# Design Notes: A Nanobody against UPF0235 Protein ENJ84_07720

The target is UPF0235 protein ENJ84_07720, from Bacteria; the chain shown may be one domain of it.

Target sequence: MEKHYEWIGNDLVLKIRTVPRASRDHVGQLVGDRIKIHITAPPVEGKANKYLRKFLSKQFKVAPSNITLLSGETHRDKRLKIPAPQKIPEPFFIQKHH

Starting design, a nanobody: QVKLEESGGGSVQTGGSLRLTCAASGRTSSIIATGWFRQAPGKEREFVSGITSRGTPLGYADSVKGRFTISRDNAKNTVDLQMNSLKPEDTAIYYCAAMVASDDEDSDYSTTYWGQGTQVTVSS

A model of the two together, with the target as the first chain:
């Protein structure tokens, strides 16, 4: 049984599936071990990653440049590391660390 | 529409136990996950635990791990939080929340629905 997130030290590792061409940026549904993230970016990997970092930066209160793409550079299924997030938004259903 | 009703709250002494129940009604087949959040006085509401509609636990807050257990009953459309070895720091309003799929087939959006909350008070 797997969940869509894991804490490694103070860093949050998030498993997501990007859904581009959304009308607005939005956290979506859990699917398997991933959470869907709707982004307004066109469906090209370079743009999707930039929009995704911007969205997650606002949600978790970390600088976009500090969010590391661990896997899925050219795939909609991605793993990202969010270092020491200052906020855990309720719709993500993620436990706070500490 | 999904409606959530919490029950099982109350007052208990340190070391005691309570069982919270979240009963869902309405479009319950659209529920993806149900969770318990809590808000202590003067603090932000925090995720305590959650469970998917297929029965996969979504973790536990560090402060409750080993003491609280989440479970679901598909036939009753309920999600329970069994709280053992209660401490004064567990005193809070406990809210049930459900991640519910949008009725728009093409959007894959979700909406979080909330119950009204139930008070849990643990005295020393």
């Amino acid at each position: 049984m797997e969940k869509h997130y894991e804490w490694i030290g103070n860093d949050l590792v998030l498993k997501i599936r990007t859904v581009p061409r959304a009308s607005r940026d939005h956290v979506g549904q859990l699917v398997g071990d991933r959470i869907k993230i709707h982004i307004t970016a066109p469906p090209v990997e370079g743009k999707a990653n930039k929009y995704l970092r911007k969205f997650l930066s606002k949600q978790f209160k970390v600088a976009p440049s500090n969010i590391t793409l661990l896997s899925g550079e050219t795939h909609r299924d991605k793993r990202l590391k969010i270092p020491a997030p200052q906020k855990i938004p309720e719709p993500f259903f993620i436990q706070k660390h500490h | 529409q999904v409606k959530l009703e919490e029950s099982g709250g109350g007052s208990v002494q340190t070391g005691g136990s309570l069982r919270l129940t979240c009963a869902a009604s309405g479009r319950t087949s659209s529920i993806i996950a149900t969770g318990w959040f809590r808000q202590a006085p003067g603090k932000e509401r925090e995720f305590v635990s959650g469970i998917t509609s297929r029965g996969t636990p979504l973790g536990y807050a560090d402060s409750v791990k080993g003491r609280f257990t989440i479970s679901r009953d598909n036939a009753k459309n309920t999600v329970d939080l069994q709280m053992n070895s209660l401490k004064p720091e567990d005193t809070a309003i406990y809210y049930c929340a459900a991640m519910v799929a949008s009725d728009d087939e093409d959007s894959d959006y979700s909406t979080t629905y909330w119950g009204q909350g139930t008070q849990v008070t643990v005295s020393s």

Residues are numbered sequentially along each chain, not by an antibody scheme. All structures here were computed, and each effect on binding is a prediction drawn from how a structure model judged the interface, not a measurement.

## P to I at 57, D to Q at 108, T to W at 112

This variant changed P to I at position 57 in CDR2, and D to Q at position 108 and T to W at position 112 in CDR3. Together the mutations were predicted to be very harmful, so the starting design remained the incumbent. D108 had formed a salt bridge with the target's K36 and rested against it, while its backbone hydrogen-bonded to target H38. P57 and T112 had only grazed the target. The variant's placement was too uncertain to read new contacts. Q carries no charge, so losing the salt bridge may have cost something, but the mutations were not separated.

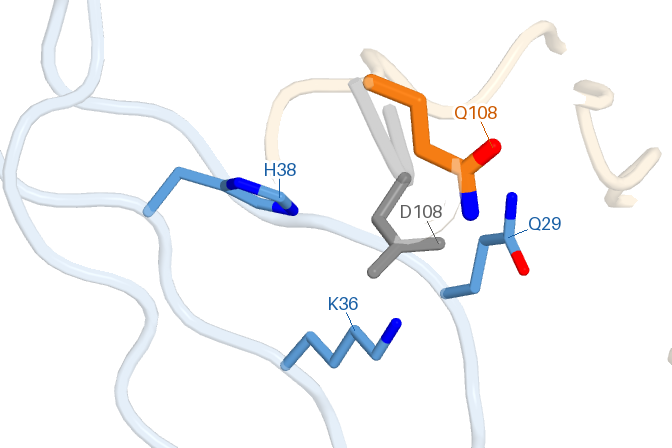
Close-up of D to Q at position 108, with the old side chain in gray, the new one in orange and target residues Q29, K36 and H38 in blue. In every panel, a dashed line is a polar contact in that particular model; only those that persist from model to model count as bonds in the text.

## L to I at 58, D to N at 108, T to R at 112

The next variant combined L to I at position 58 in CDR2 with D to N at position 108 and T to R at position 112 in CDR3. Its predicted affinity was far lower, and the incumbent stood. L58 had touched target L30 and F93 and bonded to target Y5 through its backbone; I58 only skimmed them. N108 lost K36, its backbone bonding to target H26 instead. R112 did gain side-chain hydrogen bonds to the backbone of target G28 and P91. Elsewhere, binder A33 lost F93, D62 lost its bond to Q95, and Y109 lost its backbone bond to Q29. The polar gains of R112 probably did not repay these losses.

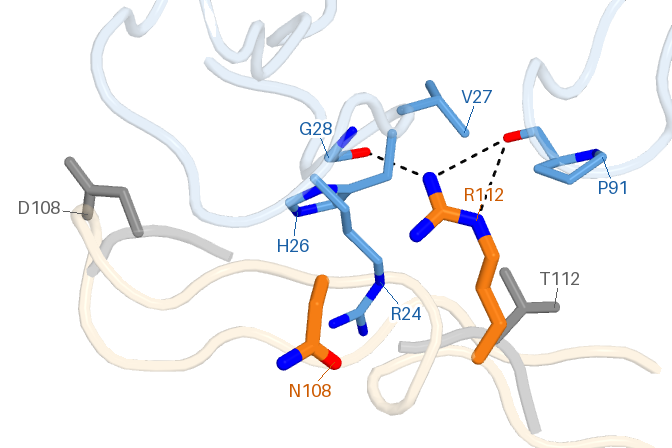
Close-up of D to N at position 108 and T to R at position 112, the old binder laid onto the new pose, with target residues R24, H26, V27, G28 and P91.

## A to S at 33, T to S at 34

Here two neighbors in CDR1 changed: A to S at position 33 and T to S at position 34. The pair was predicted to bind far worse, leaving the starting design in place. A33 had rested against target F93, and T34 had brushed the same ring. No dependable placement emerged for the variant. S is more polar than A, which may suit the greasy F93 less well, though position 34 could equally be involved.

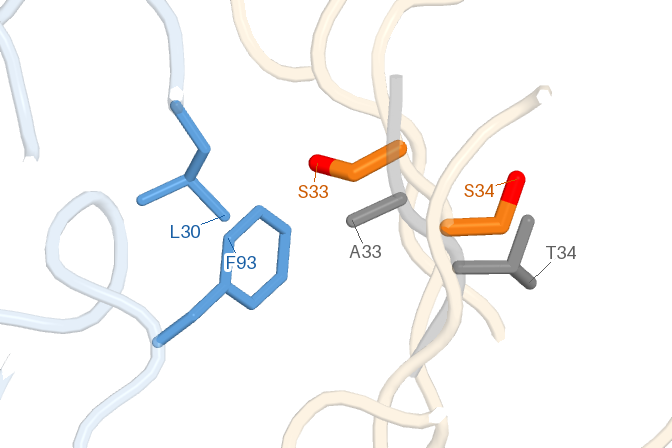
Close-up of A to S at position 33 and T to S at position 34, with target residues L30 and F93.

## L to Y at 58, Y to W at 109

This variant carried L to Y at position 58 in CDR2 and Y to W at position 109 in CDR3. It was predicted to be strongly harmful, and the incumbent was kept. Y109 had hydrogen-bonded to target S23, lain against target H26 and H38, and bonded to target Q29 through its backbone. L58 had held L30, F93 and Y5. The new contacts could not be read with confidence. Both replacements are bulkier than the originals, so crowding is a plausible cause, at either site.

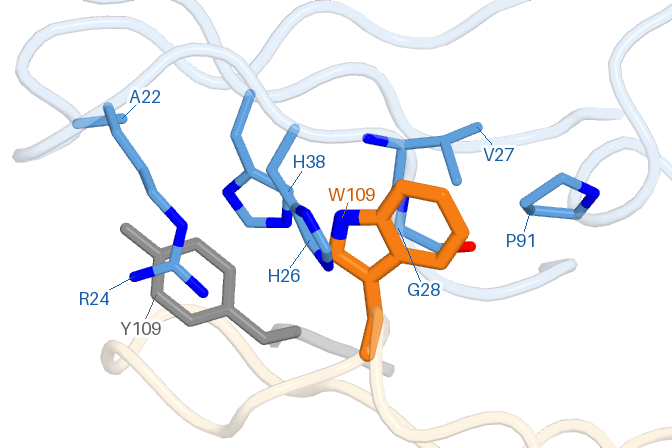
Close-up of Y to W at position 109, the variant laid onto the earlier design's pose, with target residues A22, R24, H26, V27, G28, H38 and P91.

## M to Q at 99, D to G at 108, Y to G at 109

Three CDR3 mutations came together: M to Q at position 99, D to G at position 108 and Y to G at position 109. Predicted affinity fell a long way, so nothing was carried forward. M99 had touched target Q29, L30 and F93; Q99 instead hydrogen-bonded to the backbone of target L30 and P91. G108 kept its backbone bond to H38 but lost K36. G109 merely grazed H26 and H38, and binder D62 lost Q95. G has no side chain to replace what D108 and Y109 had offered, which may have outweighed the bonds of Q99 in this setting.

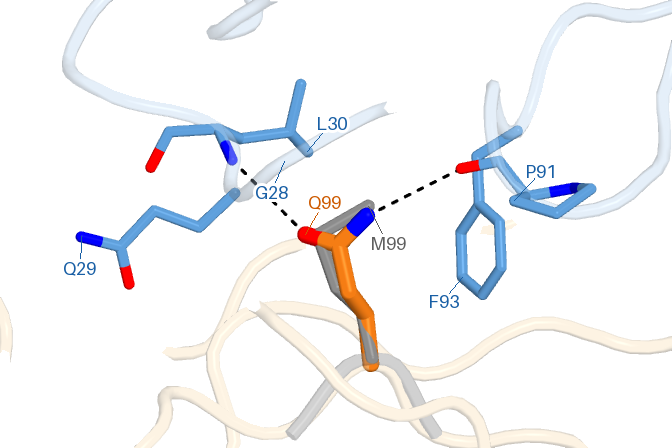
Close-up of M to Q at position 99, with target residues G28, Q29, L30, P91 and F93.

## A to P at 33, G to N at 35, D to N at 108

This variant joined A to P at position 33 and G to N at position 35, both in CDR1, with D to N at position 108 in CDR3. It was predicted to bind far worse than the incumbent, still the starting design. Lost from view were A33's contact with target F93 and D108's salt bridge with target K36; G35 had only brushed F93. The model settled on no reliable pose. N, like Q, lacks the charge for that salt bridge, a possible part of the cost, but the contacts do not single out one mutation.

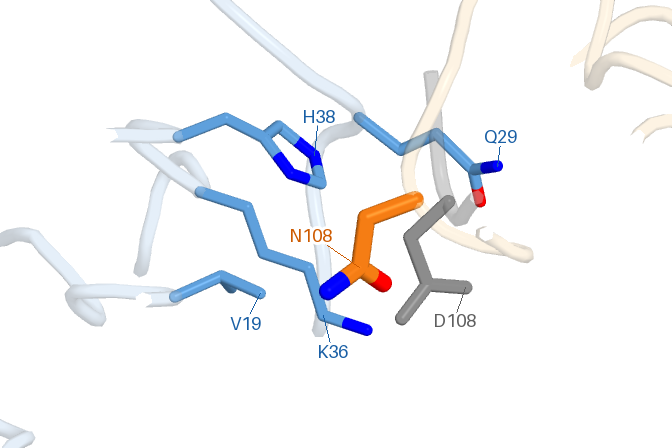
Close-up of D to N at position 108, the variant laid onto the earlier design's pose, with target residues V19, Q29, K36 and H38.

## G to L at 59, D to E at 108, Y to H at 109

The mutations were G to L at position 59 in CDR2, and D to E at position 108 and Y to H at position 109 in CDR3. The result was predicted to be very harmful, and the incumbent did not change. G59 had skimmed target K3, Y5 and Q95, while D108 and Y109 made the contacts already described. The new pose was not trustworthy. E keeps the negative charge of D, so loss of charge cannot explain this case. The much larger L may have crowded position 59, but that is only one candidate.

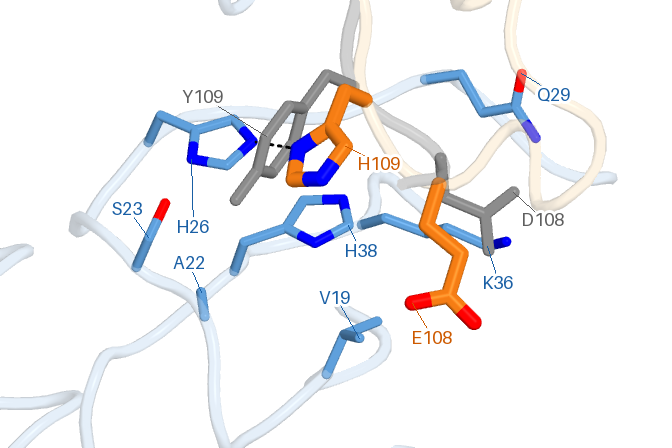
Close-up of Y to H at position 109 and D to E at position 108, with target residues V19, A22, S23, H26, Q29, K36 and H38.

## S to Q at 107, Y to G at 109

This CDR3 variant changed S to Q at position 107 and Y to G at position 109. It was predicted to bind better, and became the incumbent with both mutations. Q107 lost the backbone bond to target H38. G109 gave up the side-chain contacts with S23, H26 and H38 but kept its backbone bond to Q29. Unchanged binder D106 now lay against target A22 and hydrogen-bonded to both the side chain and backbone of target S23. Removing the bulky Y109 probably left room for D106 to take over at S23.

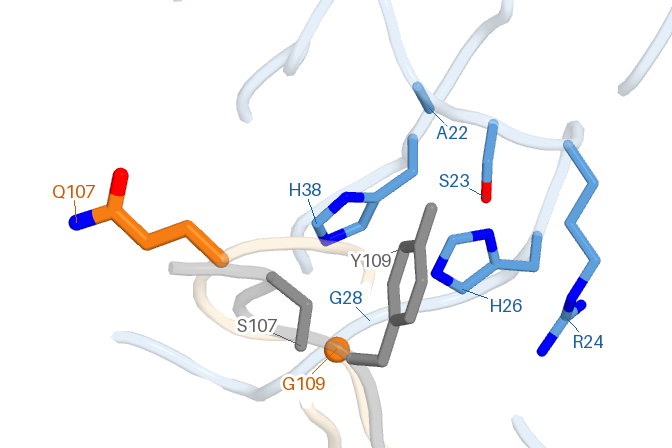
Close-up of Y to G at position 109 and S to Q at position 107, with target residues A22, S23, R24, H26, G28 and H38.

## A to S at 98, S to H at 110

Next came A to S at position 98 and S to H at position 110, both in CDR3. The variant was predicted to be harmful, and the incumbent held. S98 grazed target F93 just as A98 had. S110 had used its side chain to bond to the backbone of target V27 and G28; H110 kept only the G28 bond, though it touched V27, G28 and Q29. Binder D108 also lost a backbone-to-backbone bond with Q29. The larger H may fit this spot less neatly than the small S.

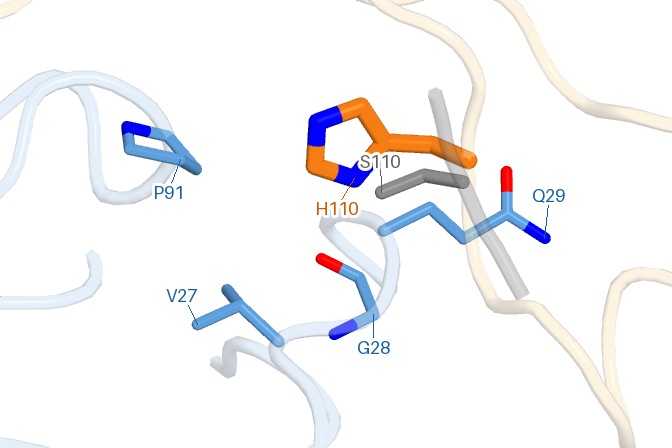
Close-up of S to H at position 110, with target residues V27, G28, Q29 and P91.

## A to V at 33, R to T at 54, S to D at 110

This variant spread across three loops: A to V at position 33 in CDR1, R to T at position 54 in CDR2 and S to D at position 110 in CDR3. Its predicted affinity was much lower, so the incumbent stayed. A33 had rested on target F93, R54 had no lasting contact, and S110 had bonded to the backbone of V27 and G28. The new arrangement was unclear. V is as greasy as A, so polarity at position 33 is no explanation; the negative charge of D110, where S was neutral, is a possible one.

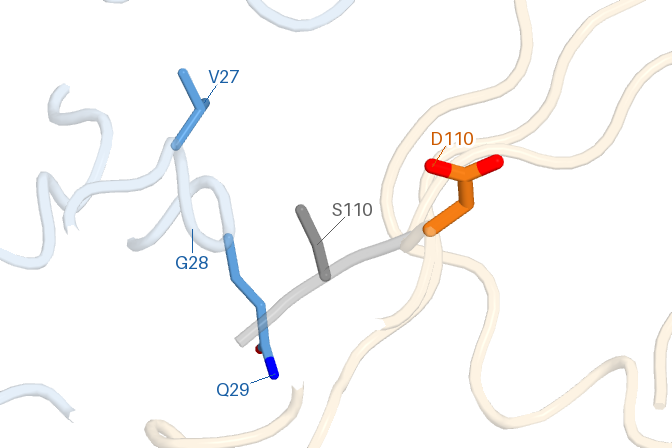
Close-up of S to D at position 110, the variant laid onto the earlier design's pose, with target residues V27, G28 and Q29.

## T to V at 56, L to R at 58

Two CDR2 positions changed: T to V at position 56 and L to R at position 58. The pair was predicted to bind far worse and was dropped. T56 had rested on target M1, while L58 had lain against target L30 and F93 with a backbone bond to Y5. No contacts could be assigned confidently afterward. A charged R is poorly suited to greasy L30 and F93, which may explain much of the loss, though T56 was not tested separately.

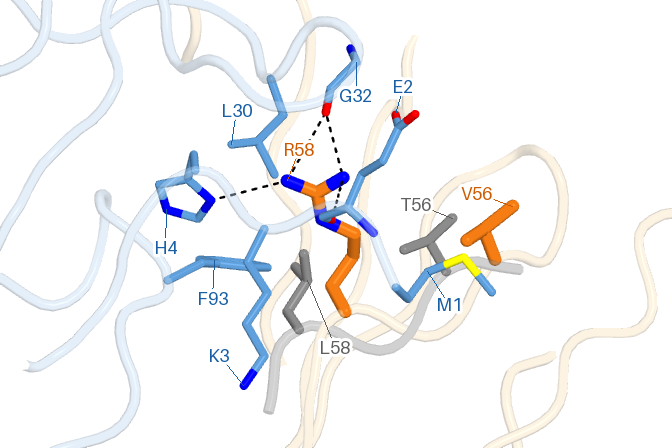
Close-up of L to R at position 58 and T to V at position 56, with target residues M1, E2, K3, H4, L30, G32 and F93.

## I to N at 32, A to I at 33, T to V at 112

This variant combined I to N at position 32 and A to I at position 33 in CDR1 with T to V at position 112 in CDR3. It was predicted to be helpful, and all three mutations joined the incumbent. N32 still touched target Q29 and L30, and its side chain added a bond to the backbone of L30. I33 reached L30 as well as F93, and V112 settled against P91 and F93. In CDR2, T56 moved from target M1 to E2, while G59's backbone took over the bond to Y5 from L58. The larger greasy side chains probably suit F93 and its neighbors, but no single mutation can claim the gain.

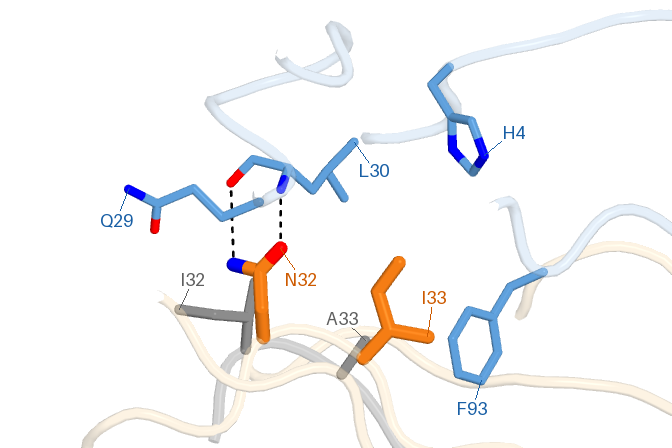
Close-up of I to N at position 32 and A to I at position 33, with target residues H4, Q29, L30 and F93.

## R to Q at 54, L to M at 58, G to N at 59

Three CDR2 mutations were tried together: R to Q at position 54, L to M at position 58 and G to N at position 59. They were predicted to be very harmful, and the incumbent was unchanged. R54 and L58 had by now only light contact with the target's first strand and nearby residues, while G59's backbone bonded to Y5. The resulting pose was unreliable. N is bulkier than G, so crowding at position 59 is a reasonable suspicion.

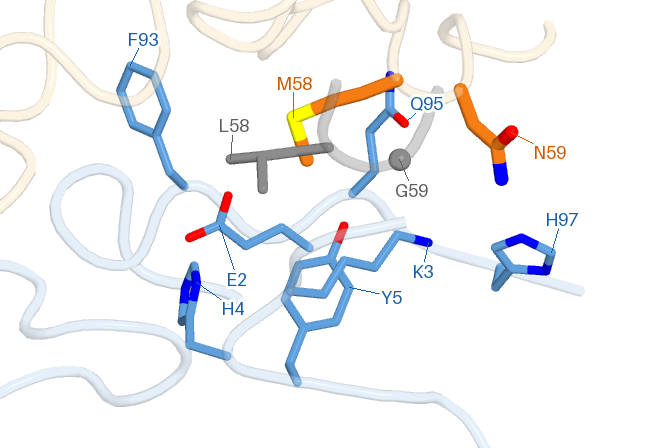
Close-up of G to N at position 59 and L to M at position 58, with target residues E2, K3, H4, Y5, F93, Q95 and H97.

## T to L at 34, G to A at 59, D to G at 103

The mutations were T to L at position 34 in CDR1, G to A at position 59 in CDR2 and D to G at position 103 in CDR3. Predicted affinity dropped sharply, and the incumbent remained. A59 touched target K3, but the backbone bond to Y5 vanished. L34 lost T34's light touch on F93, and position 103 met nothing before or after. Binder T56 lost its bond to E2, while binder E44 gained a salt bridge with target K96. Even the small side chain of A may be too much at position 59.

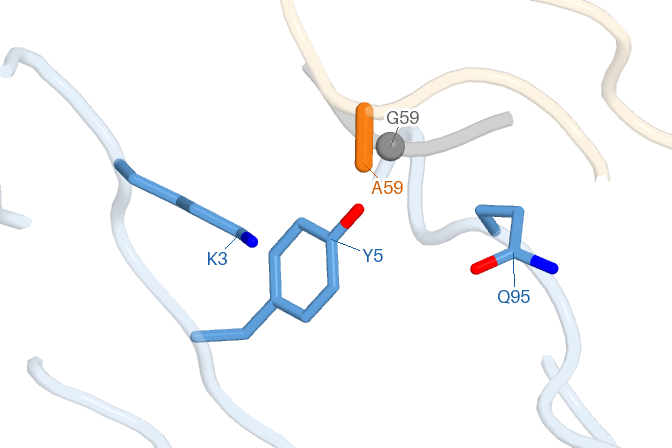
Close-up of G to A at position 59, with target residues K3, Y5 and Q95.

## G to L at 59, Q to W at 107, D to P at 108

This variant placed L for G at position 59 in CDR2, W for Q at position 107 and P for D at position 108, the latter two in CDR3. It was predicted to bind far worse, so the incumbent was retained. G59 had bonded to target Y5 through its backbone, and D108 now had a salt bridge with target R24 rather than K36; Q107 had no lasting contact. The new pose could not be trusted. L and W are much bulkier than the residues they replaced, so crowding is plausible.

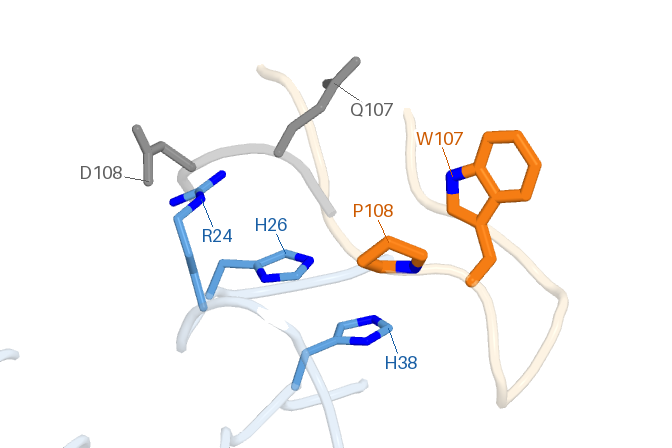
Close-up of D to P at position 108 and Q to W at position 107, the variant laid onto the earlier design's pose, with target residues R24, H26 and H38.

## G to K at 59, G to Y at 109

Here G became K at position 59 in CDR2, and G became Y at position 109 in CDR3, restoring the starting residue there. The variant was predicted to be severely harmful and was set aside. G59 had supplied the backbone bond to target Y5, while G109 had no steady contact. Where the new side chains went was uncertain. Both are large where the incumbent had none, and either may have disturbed the fit.

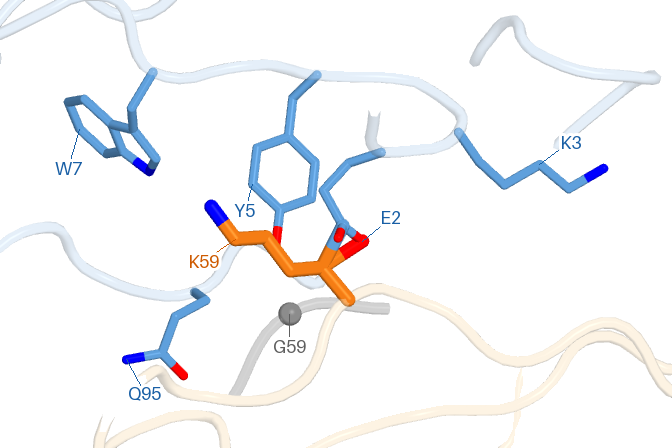
Close-up of G to K at position 59, with target residues E2, K3, Y5, W7 and Q95.

## N to V at 32, M to L at 99, S to D at 102

This variant changed N to V at position 32 in CDR1, and M to L at position 99 and S to D at position 102 in CDR3. It was predicted to bind worse, and the incumbent stood. V32 kept target L30 but lost Q29 and the hydrogen bond to L30's backbone. L99 kept F93 but lost G28, D102 merely grazed Q29, and binder T56 no longer rested on E2. V has no polar group to replace N32's bond, a likely part of the cost.

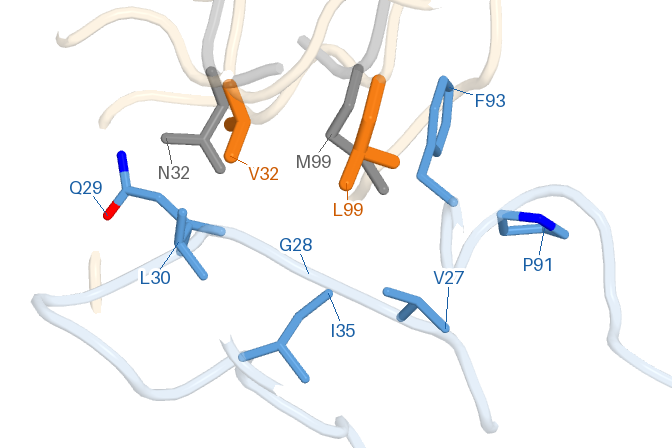
Close-up of M to L at position 99 and N to V at position 32, with target residues V27, G28, Q29, L30, I35, P91 and F93.

## T to V at 56, M to Q at 99, D to G at 108

The mutations were T to V at position 56 in CDR2, and M to Q at position 99 and D to G at position 108 in CDR3. Together they were predicted to be helpful and entered the incumbent. V56 exchanged target E2 for M1. Q99 bonded to the backbone of target G28 and L30 while resting on Q29 and F93. G108 gave up the salt bridge with R24, but its backbone bonded to Q29 and H38. N32 lost its firm contacts. Polar Q99 probably suits the exposed backbone there, yet the same Q99 and G108 had accompanied a large loss in the starting design, so the setting matters.

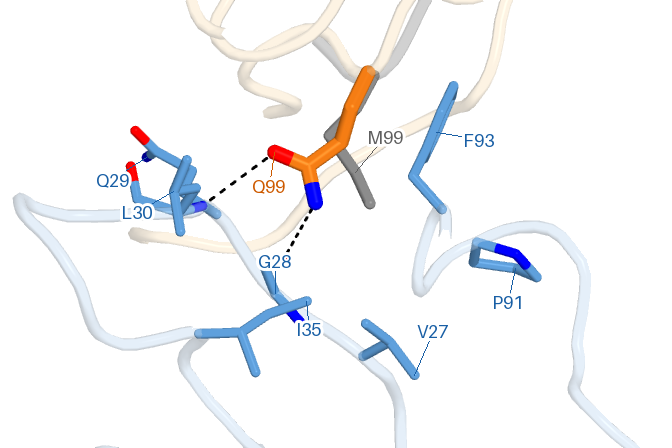
Close-up of M to Q at position 99, with target residues V27, G28, Q29, L30, I35, P91 and F93.

## N to D at 32, G to D at 59, Q to Y at 99

This variant combined N to D at position 32 in CDR1, G to D at position 59 in CDR2 and Q to Y at position 99 in CDR3. It was predicted to bind far worse, and the incumbent was kept. The binder was modelled in a different pose: D32 bonded to target Y51, Y99 lay against T40, A41, P42 and Y51, and D59 touched nothing steadily. The bonds of Q99 and G59 were gone. Bulky, aromatic Y may not fit where Q99 had sat, though the mutations were not separated.

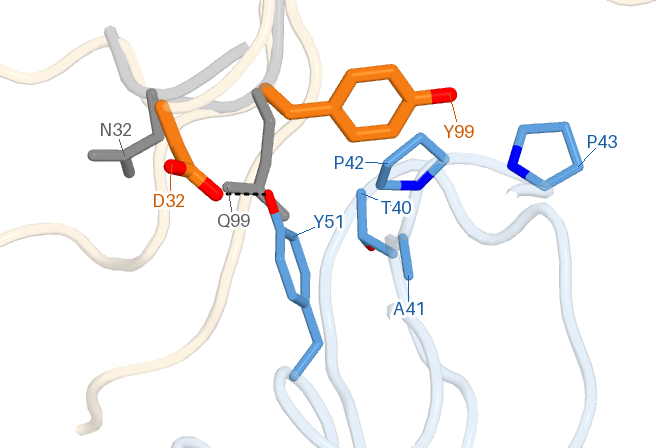
Close-up of Q to Y at position 99 and N to D at position 32, the old binder laid onto the new pose, with target residues T40, A41, P42, P43 and Y51.

## The Overall Best

The best design was the variant with V56, Q99 and G108, which also carried N32, I33, Q107, G109 and V112 from earlier rounds. It was predicted to bind far better than the starting design.

Final sequence: QVKLEESGGGSVQTGGSLRLTCAASGRTSSINITGWFRQAPGKEREFVSGITSRGVPLGYADSVKGRFTISRDNAKNTVDLQMNSLKPEDTAIYYCAAQVASDDEDQGGSTVYWGQGTQVTVSS

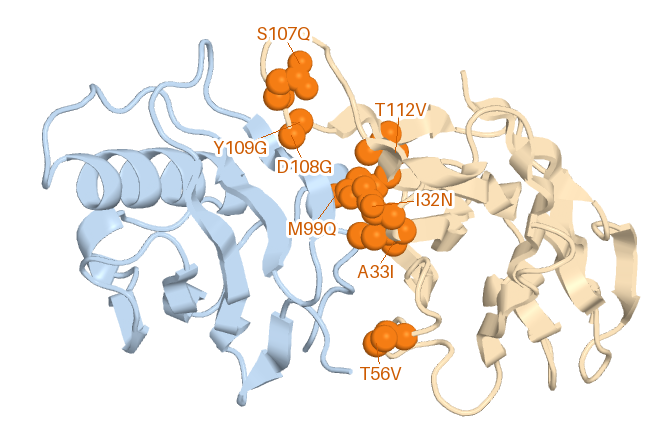
The whole final complex, with the target in pale blue, the binder in pale orange and the side chains that differ from the start as orange spheres.

## What This Target Wants from a Binder

The predictions favored greasy side chains around target L30, P91 and F93. I33 and V112 filled that role in the final design, beside framework F37 and F47. S and P at position 33, and W and R at position 112, appeared only in losing variants. V33 did too, so greasiness alone was not enough. Framework R45, never mutated, held a salt bridge with target E90.

Along the target's strand from V27 to L30, the predictions favored small or polar side chains that bond to the backbone: S110 and, in the final setting, Q99. H and D at position 110 both accompanied losses, as did L and Y at position 99.

Position 59 gave the most consistent lesson: keep G, whose backbone reached target Y5. Every replacement, small or large, charged or not, came with a large predicted loss, though always alongside other mutations. L58 also survived every challenge, with the same caution.

Near target S23 and H38, the predictions came to favor G108 and G109, with D106 holding S23. Both glycines had also appeared in a losing variant, so they are best treated as part of a set with Q107 and the other accepted mutations. V56, beside target M1, likewise lost in one setting and won in another. Bulky additions at positions 59, 107 and 109 are best avoided, and any single mutation deserves a test on its own before it is trusted.